# Designing a minibinder against a PBS lyase HEAT domain protein

A cysteine sits at one edge of this binding site, on a helical surface where hydrophobic side chains lie among arginines and acidic residues. The target is a PBS lyase HEAT domain repeat-containing protein from Planctomycetaceae, and the binder had 64 residues in three helices. All structures and binding changes here were computed from modelled interfaces, not measured.

Target sequence: MTIEQLSTLLRLLANPTTPHTSLEMWDRISAFGWDDCVPVLIRELETGESDVKRLVMGVLWQEVEHLGPERVQPFVTFILPLLGDSDRLVRMAAIQAVRDLHLQESITLLRRIVCEDDRPLAAEALVALMELDSDLLDDLVEAARARTDR

Starting binder: SEIEEILEKFREIIEEYGEELMDSEGLPPSEKREIRRKYRFKIRTFVFLHIDPVQDFLFSLLAS

Predicted complex (target, then binder):
């Protein structure tokens, strides 16, 4: 299977009218071999259509338990910009991906989303922050108390 | 204060979640996923109810 064939498969699987299951999707992608998929998956995160970007992030999340953090690492710099994507569904998928992949590098961007994005995305970003930064809530309580004491 | 009280309730939910996850260490992955889903829903609901004052407070801290 060529790189072009894999890209075509990803677009087919990202189409919501295409009948498939998560297991069928994994079987098709894994038959390629993970290391051979990586460049194609990265390209789609950079320049792919919104549906395909969302699919790729879902693929990474579902494989994280099998792949381990080292094999996720090449994708980090390509996922982080998607937190600012123009498509809100891509931004939502990116918030969920950084949470489930445990990407500590996302914390500053998530704080911006909490403050600036639509309420559903802000709420999801705050949920993600609480899971990624275990000290954050204690720090916020301390800051609120300091403000009251002034 | 109102924001301090909101954040304290938030902390209680997060601590309960952490305790339940710790107690679940020996459980199957499917049961751990249900615990995460339960508490993520609970946290999301609480945040959505109080998002305006929480956003204002966080913005004031992050902007400083």
């Amino acid at each position: 299977m060529t790189i072009e064939q894999l890209s075509t498969l990803l677009r087919l699987l990202a189409n919501p009218t295409t009948p498939h299951t998560s297991l069928e999707m994994w079987d098709r992608i894994s038959a390629f071999g993970w290391d051979d998929c990586v460049p194609v998956l990265i390209r789609e995160l950079e320049t792919g259509e919104s549906d395909v970007k969302r699919l790729v992030m879902g693929v990474l999340w579902q494989e994280v338990e099998h792949l381990g953090p080292e094999r996720v690492q090449p994708f980090v710099t390509f996922i982080l910009p998607l937190l600012g994507d123009s498509d809100r569904l891509v931004r939502m998928a990116a918030i969920q991906a950084v949470r489930d992949l445990h990407l500590q590098e996302s914390i500053t961007l998530l704080r911006r989303i909490v403050c600036e994005d639509d309420r559903p995305l802000a709420a999801e970003a705050l949920v993600a922050l609480m899971e990624l930064d275990s000290d954050l809530l204690d720090d916020l309580v301390e800051a609120a108390r300091a403000r009251t004491d002034r | 204060s109102e924001i301090e009280e909101i954040l304290e309730k938030f902390r209680e939910i997060i601590e309960e979640y952490g305790e339940e996850l710790m107690d679940s260490e020996g459980l199957p992955p499917s049961e751990k996923r249900e615990i995460r889903r339960k508490y993520r829903f609970k946290i999301r609901t609480f945040v959505f109810l109080h998002i305006d004052p929480v956003q204002d407070f966080l913005f004031s801290l992050l902007a400083s």

Below, residues numbered up to 64 are the binder's, and higher numbers are the target's.

## Design 1

The changes were L to E at position 7 and F to Y at position 57. L7, in helix 1, lay against L140 and V141, while F57, in helix 3, touched L140, A143, A144 and R147. Predicted binding was worse than at the start, and no reliable pose emerged. Placing a charge against hydrophobic residues was a plausible cause.

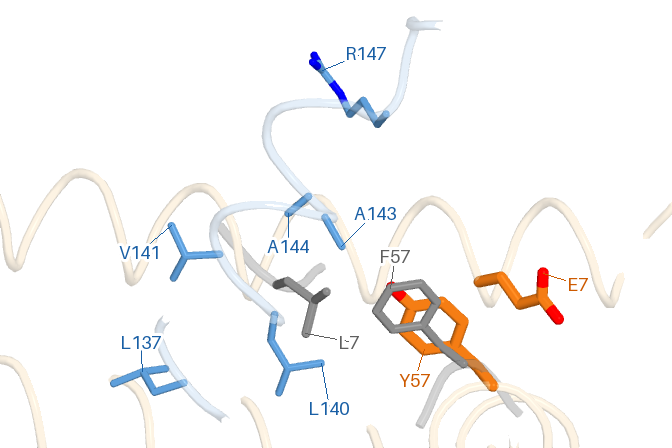
L to E at 7 and F to Y at 57 near L140, V141 and R147, with old side chains gray, new ones orange and target residues blue. In every panel, a dashed line is a polar contact in that particular model; the text follows the consensus of the predictions, so the two can differ.

## Design 2

Q to N at position 55 accompanied F to G at position 57. Q55 had touched V114 and hydrogen-bonded to its backbone. The model gave parity in affinity with the starting binder, which was retained. N55 made no lasting contact and G57 only grazed R147, but new packing by F59, L61 and L62 may have compensated.

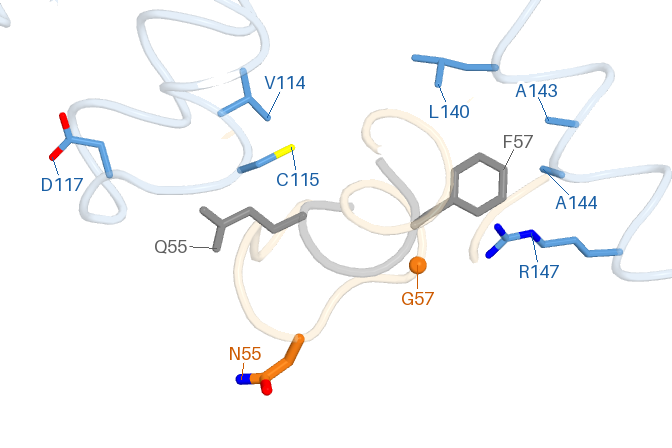
Q to N at 55 and F to G at 57 near V114, L140 and R147.

## Design 3

L to K at position 7 came with E to T at position 8, where the glutamate had touched V141 and formed a salt bridge with R145. Relative to the starting binder, the predicted interaction was weaker, with no dependable pose. Position 7 seemed to tolerate neither charge, although the companion changes may have contributed.

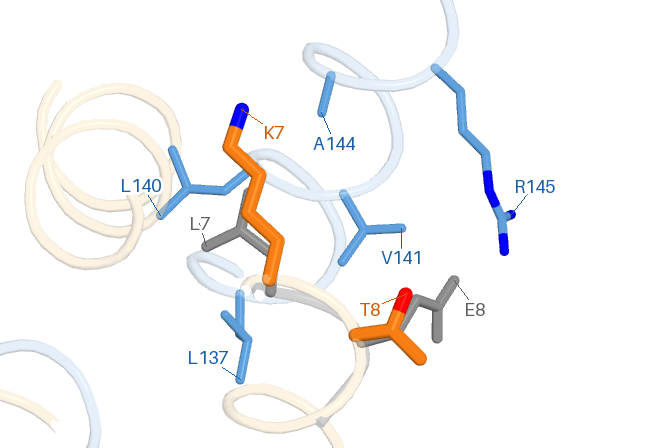
L to K at 7 and E to T at 8 near L140, V141 and R145, with the variant laid onto the earlier pose.

## Design 4

This design combined I to L at position 43 with I to V at position 51. The isoleucines had rested on V127 and R119, respectively. The variant was predicted to bind about as well as the starting binder and was set aside. L43 kept V127 and V51 touched A123 instead, so similar hydrophobic side chains apparently sufficed.

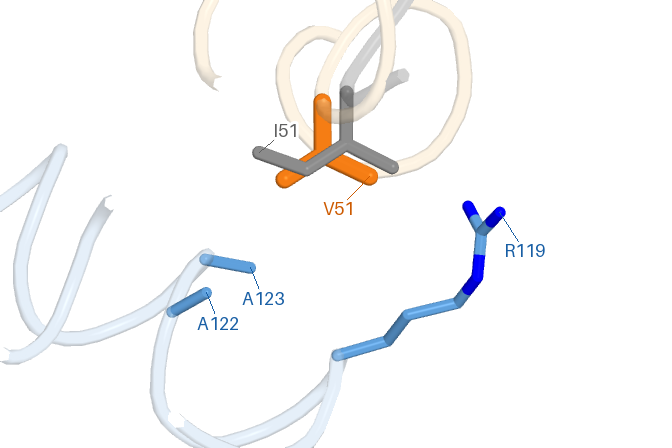
I to V at 51 near R119, A122 and A123.

## Design 5

R to K at position 36 altered a helix 2 residue with no stable target contact. The computed verdict was no change, and the starting binder stayed. K36 formed a salt bridge with E65, perhaps too exposed to water to add much.

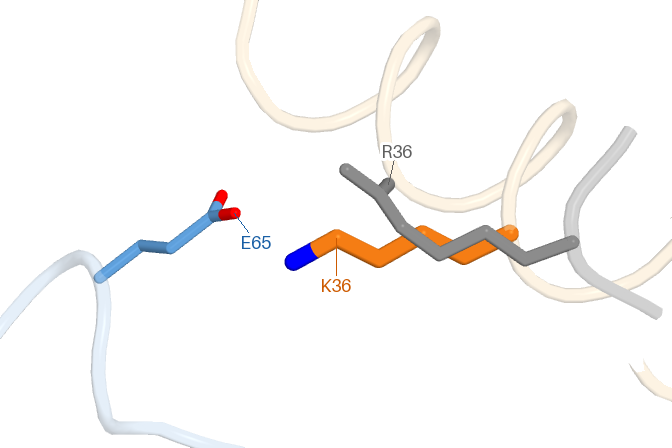
R to K at 36 near E65.

## Design 6

R to K at position 11 was paired with F to K at position 59. R11 had touched L137 and V141 and formed a salt bridge with D138, close to the like-charged R145. F59 had rested on C115. Predicted affinity improved, making this the best design so far.

K11 kept only the salt bridge, and K59 still touched C115. R44 and V47 gained V127, and I51 gained A123. Reduced repulsion or closer central packing may have helped, but neither change was tested alone.

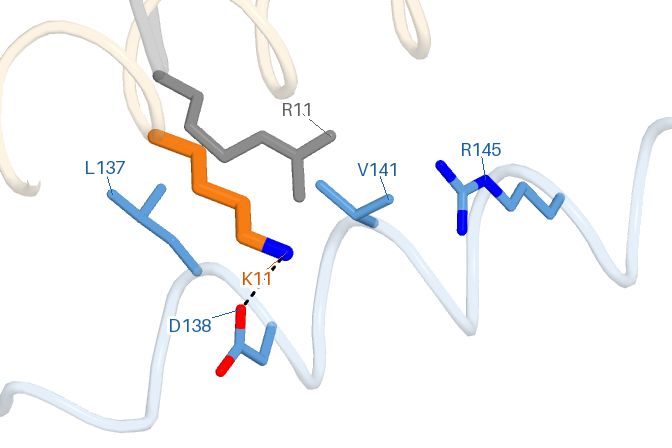
R to K at 11 near L137, D138, V141 and R145.

## Design 7

K to W at position 59 put a large ring in place of the lysine touching C115. Against the best design so far, modelled binding was worse. W59 reached both C115 and E116, so added contact was not enough. This edge, beside an acidic residue, may suit a flexible, positive side chain better.

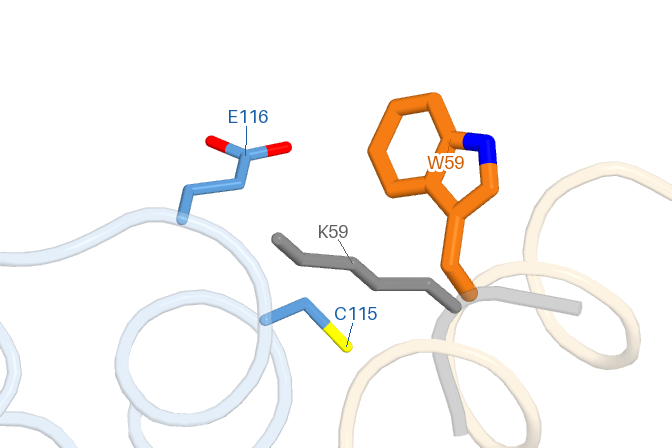
K to W at 59 near C115 and E116.

## Design 8

L to E at position 7 was combined with R to E at position 40. L7 had touched L140, while R40 lay against R99 and formed salt bridges with D100 and E131. The predicted loss in affinity was large, and the pose could not be placed confidently. E40 would face two acidic residues, probably compounding the cost of a charge at position 7.

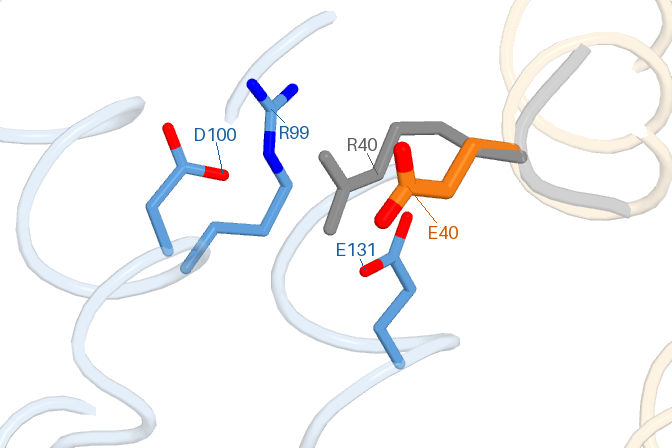
R to E at 40 near R99, D100 and E131, with the variant laid onto the earlier pose.

## Design 9

The changes were E to D at position 16, which had no lasting target contact, and F to L at position 48, which touched A123. The modelled interaction was neither stronger nor weaker, so design 6 remained the best so far. L48 still met A123, suggesting that a ring was unnecessary there.

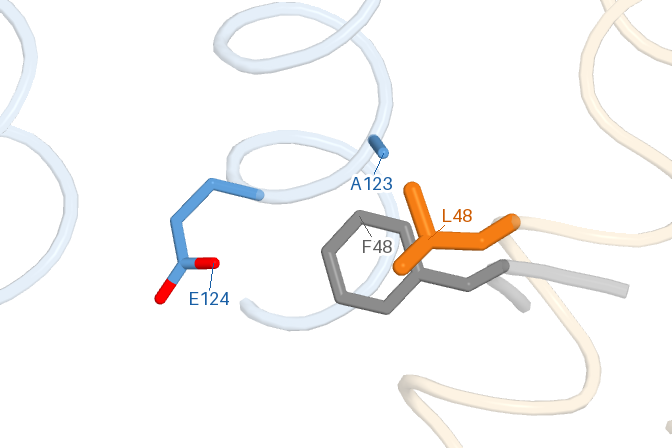
F to L at 48 near A123 and E124.

## Design 10

L to F at position 62 enlarged a helix 3 residue that touched C115. The variant was predicted to bind far better and became the best design so far. F62 contacted both C115 and R111. Its broad ring probably covered this surface more fully, and aromatic faces can pack well against arginine.

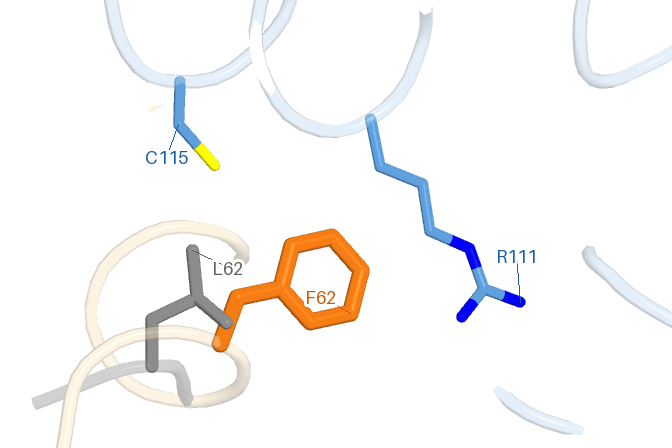
L to F at 62 near R111 and C115.

## Design 11

S to A at position 30 changed a helix 2 residue that did not engage the target. The predicted verdict was no change, and design 10 stayed. A30 also made no stable contact, which probably explains the result.

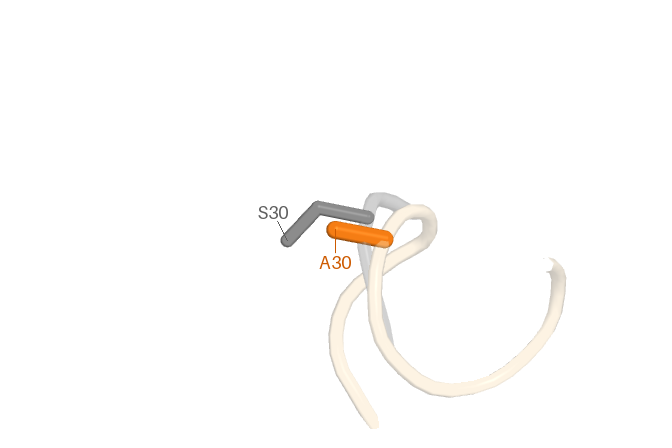
S to A at 30, with no target residue close enough to draw.

## Design 12

E to L at position 8 came with I to A at position 51. E8 had contacted V141 and R145, and I51 had touched R119, A122 and A123. Computed affinity improved over the best design so far, and both changes were kept.

The pose shifted. L8 met T148 and R150, A51 retained only R119, and L7 moved from L140 to R147. F10 gained L126, while E4 lost its salt bridge with R145. The smaller alanine may have let the helices settle differently, though L8 could equally have driven the move.

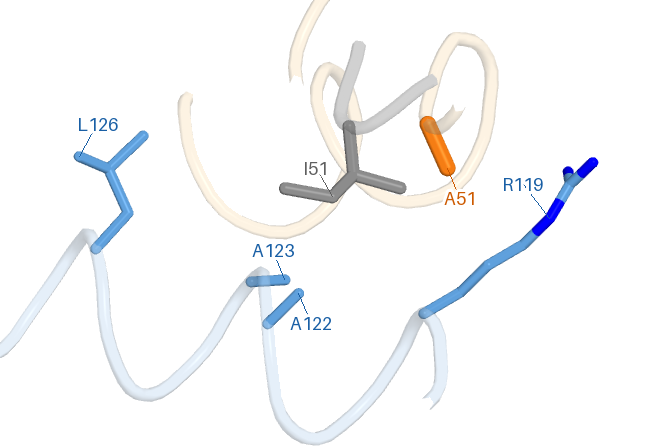
I to A at 51 near R119, A122, A123 and L126.

## Design 13

Y to M at position 39 accompanied L to M at position 58. Y39 had no steady target contact, while L58 lay against V114 and L126. Against design 12, predicted binding was far worse. M58 touched V114 and L140, and the pose shifted, returning E4 and L7 to their former partners. These contacts did not explain so large a loss; Y39 may have supported the binder's own fold.

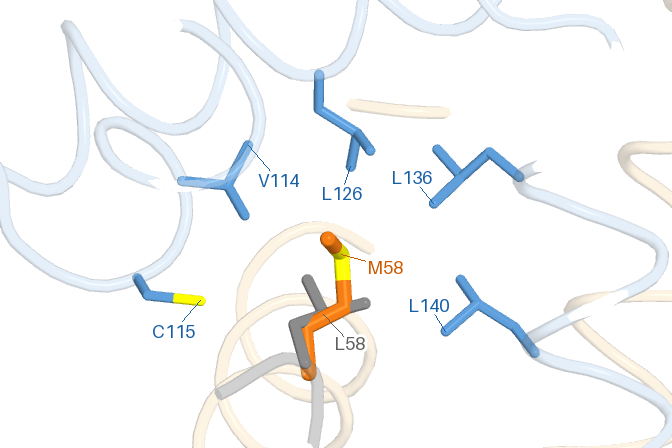
L to M at 58 near V114, L126 and L140.

## Design 14

The changes were F to L at position 10, which touched L126, and P to R at position 29, which lay outside the interface. Predicted affinity fell relative to the best design so far. L10 contacted M130 and L137 instead, and R29 formed a salt bridge with E65. Losing the ring, or the proline's constraint on the backbone, may have outweighed these gains.

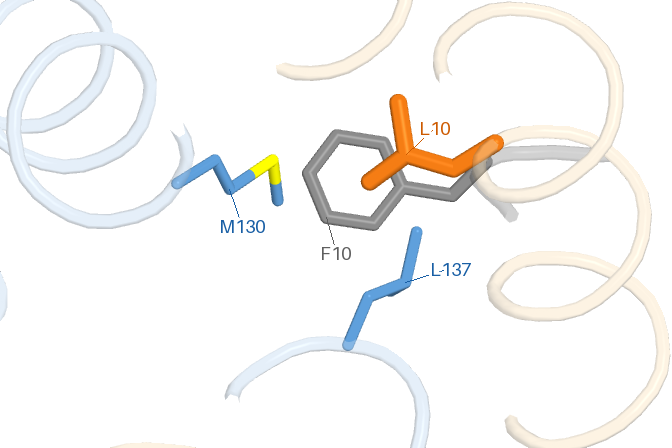
F to L at 10 near M130 and L137, with the old binder laid onto the new pose.

## Design 15

L to M at position 7 was paired with V to A at position 47. The old residues had touched R147 and A123, respectively. The modelled interaction was about equally strong, so design 12 stayed. M7 packed against L140 and V141, while A47 only brushed A123 and L126. Methionine probably preserved the hydrophobic character that the charged replacements lacked.

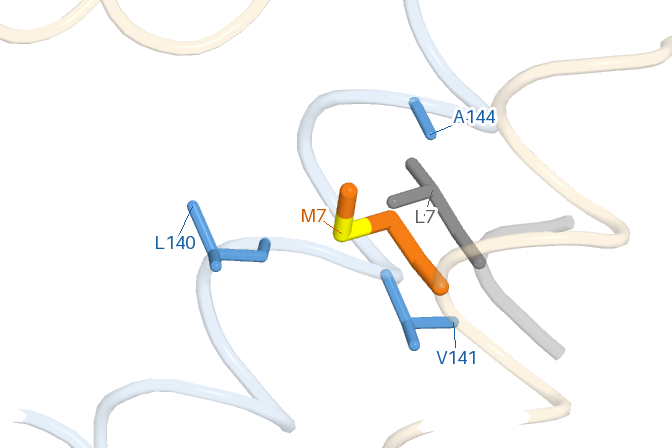
L to M at 7 near L140, V141 and A144, with the old binder laid onto the new pose.

## Design 16

D to A at position 23, a residue without stable target contact, came with L to M at position 58, which touched V114 and L126. The variant was predicted to bind better and became the best design so far.

M58 kept both partners and added L140, while Q55 gained A122. Flexible methionine may have bridged this hydrophobic patch, and A23, still without contacts, may have steadied helix 1. The contrast with design 13 cast suspicion on the loss of Y39, without isolating either cause.

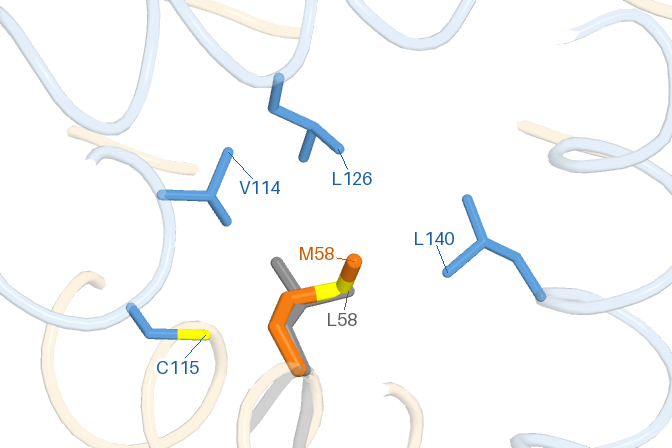
L to M at 58 near V114, L126 and L140.

## Design 17

I to L at position 14 accompanied F to L at position 48. I14 had touched M130, L137, L140 and V141, while F48 lay against R119 and P120, its backbone hydrogen-bonded to R119. The computed verdict was no change, and neither was kept. L14 retained only L137 and L140, but L48 preserved its contacts and added A123, possibly offsetting the loss.

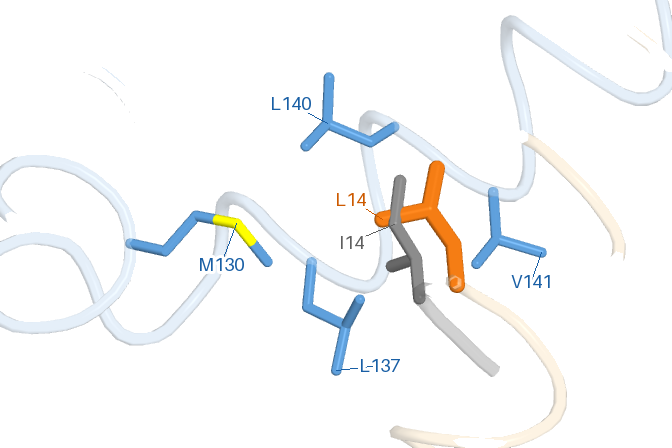
I to L at 14 near M130, L137, L140 and V141.

## What the target favors

Design 16 was the best overall, with a confidently modelled interface and far stronger predicted binding than the start. It carried L8, K11, A23, A51, M58, K59 and F62.

Final binder: SEIEEILLKFKEIIEEYGEELMASEGLPPSEKREIRRKYRFKIRTFVFLHADPVQDFMKSLFAS

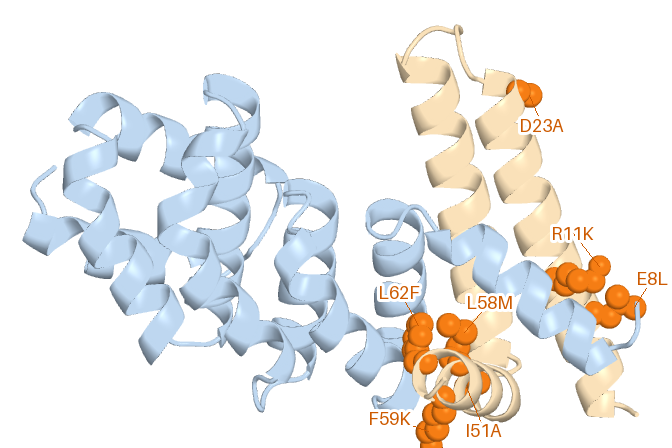
The final complex, with the target pale blue, the binder pale orange and side chains that differ from the start as orange spheres.

The predictions favored hydrophobic side chains at binder positions 10, 14, 43 and 58, covering the target's L126, V127, M130, L137 and L140. The clearest single gain came from phenylalanine at 62, which finally lay against R111, C115, L129 and L136. Around this core, R40 paired with E131, R44 with E124 and E15 with R145. Lysines at 11 and 59 and a small residue at 51 were favored, each as part of a paired change, while positions 48 and 57 tolerated smaller side chains.

The predictions argued against tryptophan at 59 and, from paired changes only, against a charge at 7, an acid at 40, and replacing F10 or Y39. New salt bridges to the outlying E65 brought no predicted gain.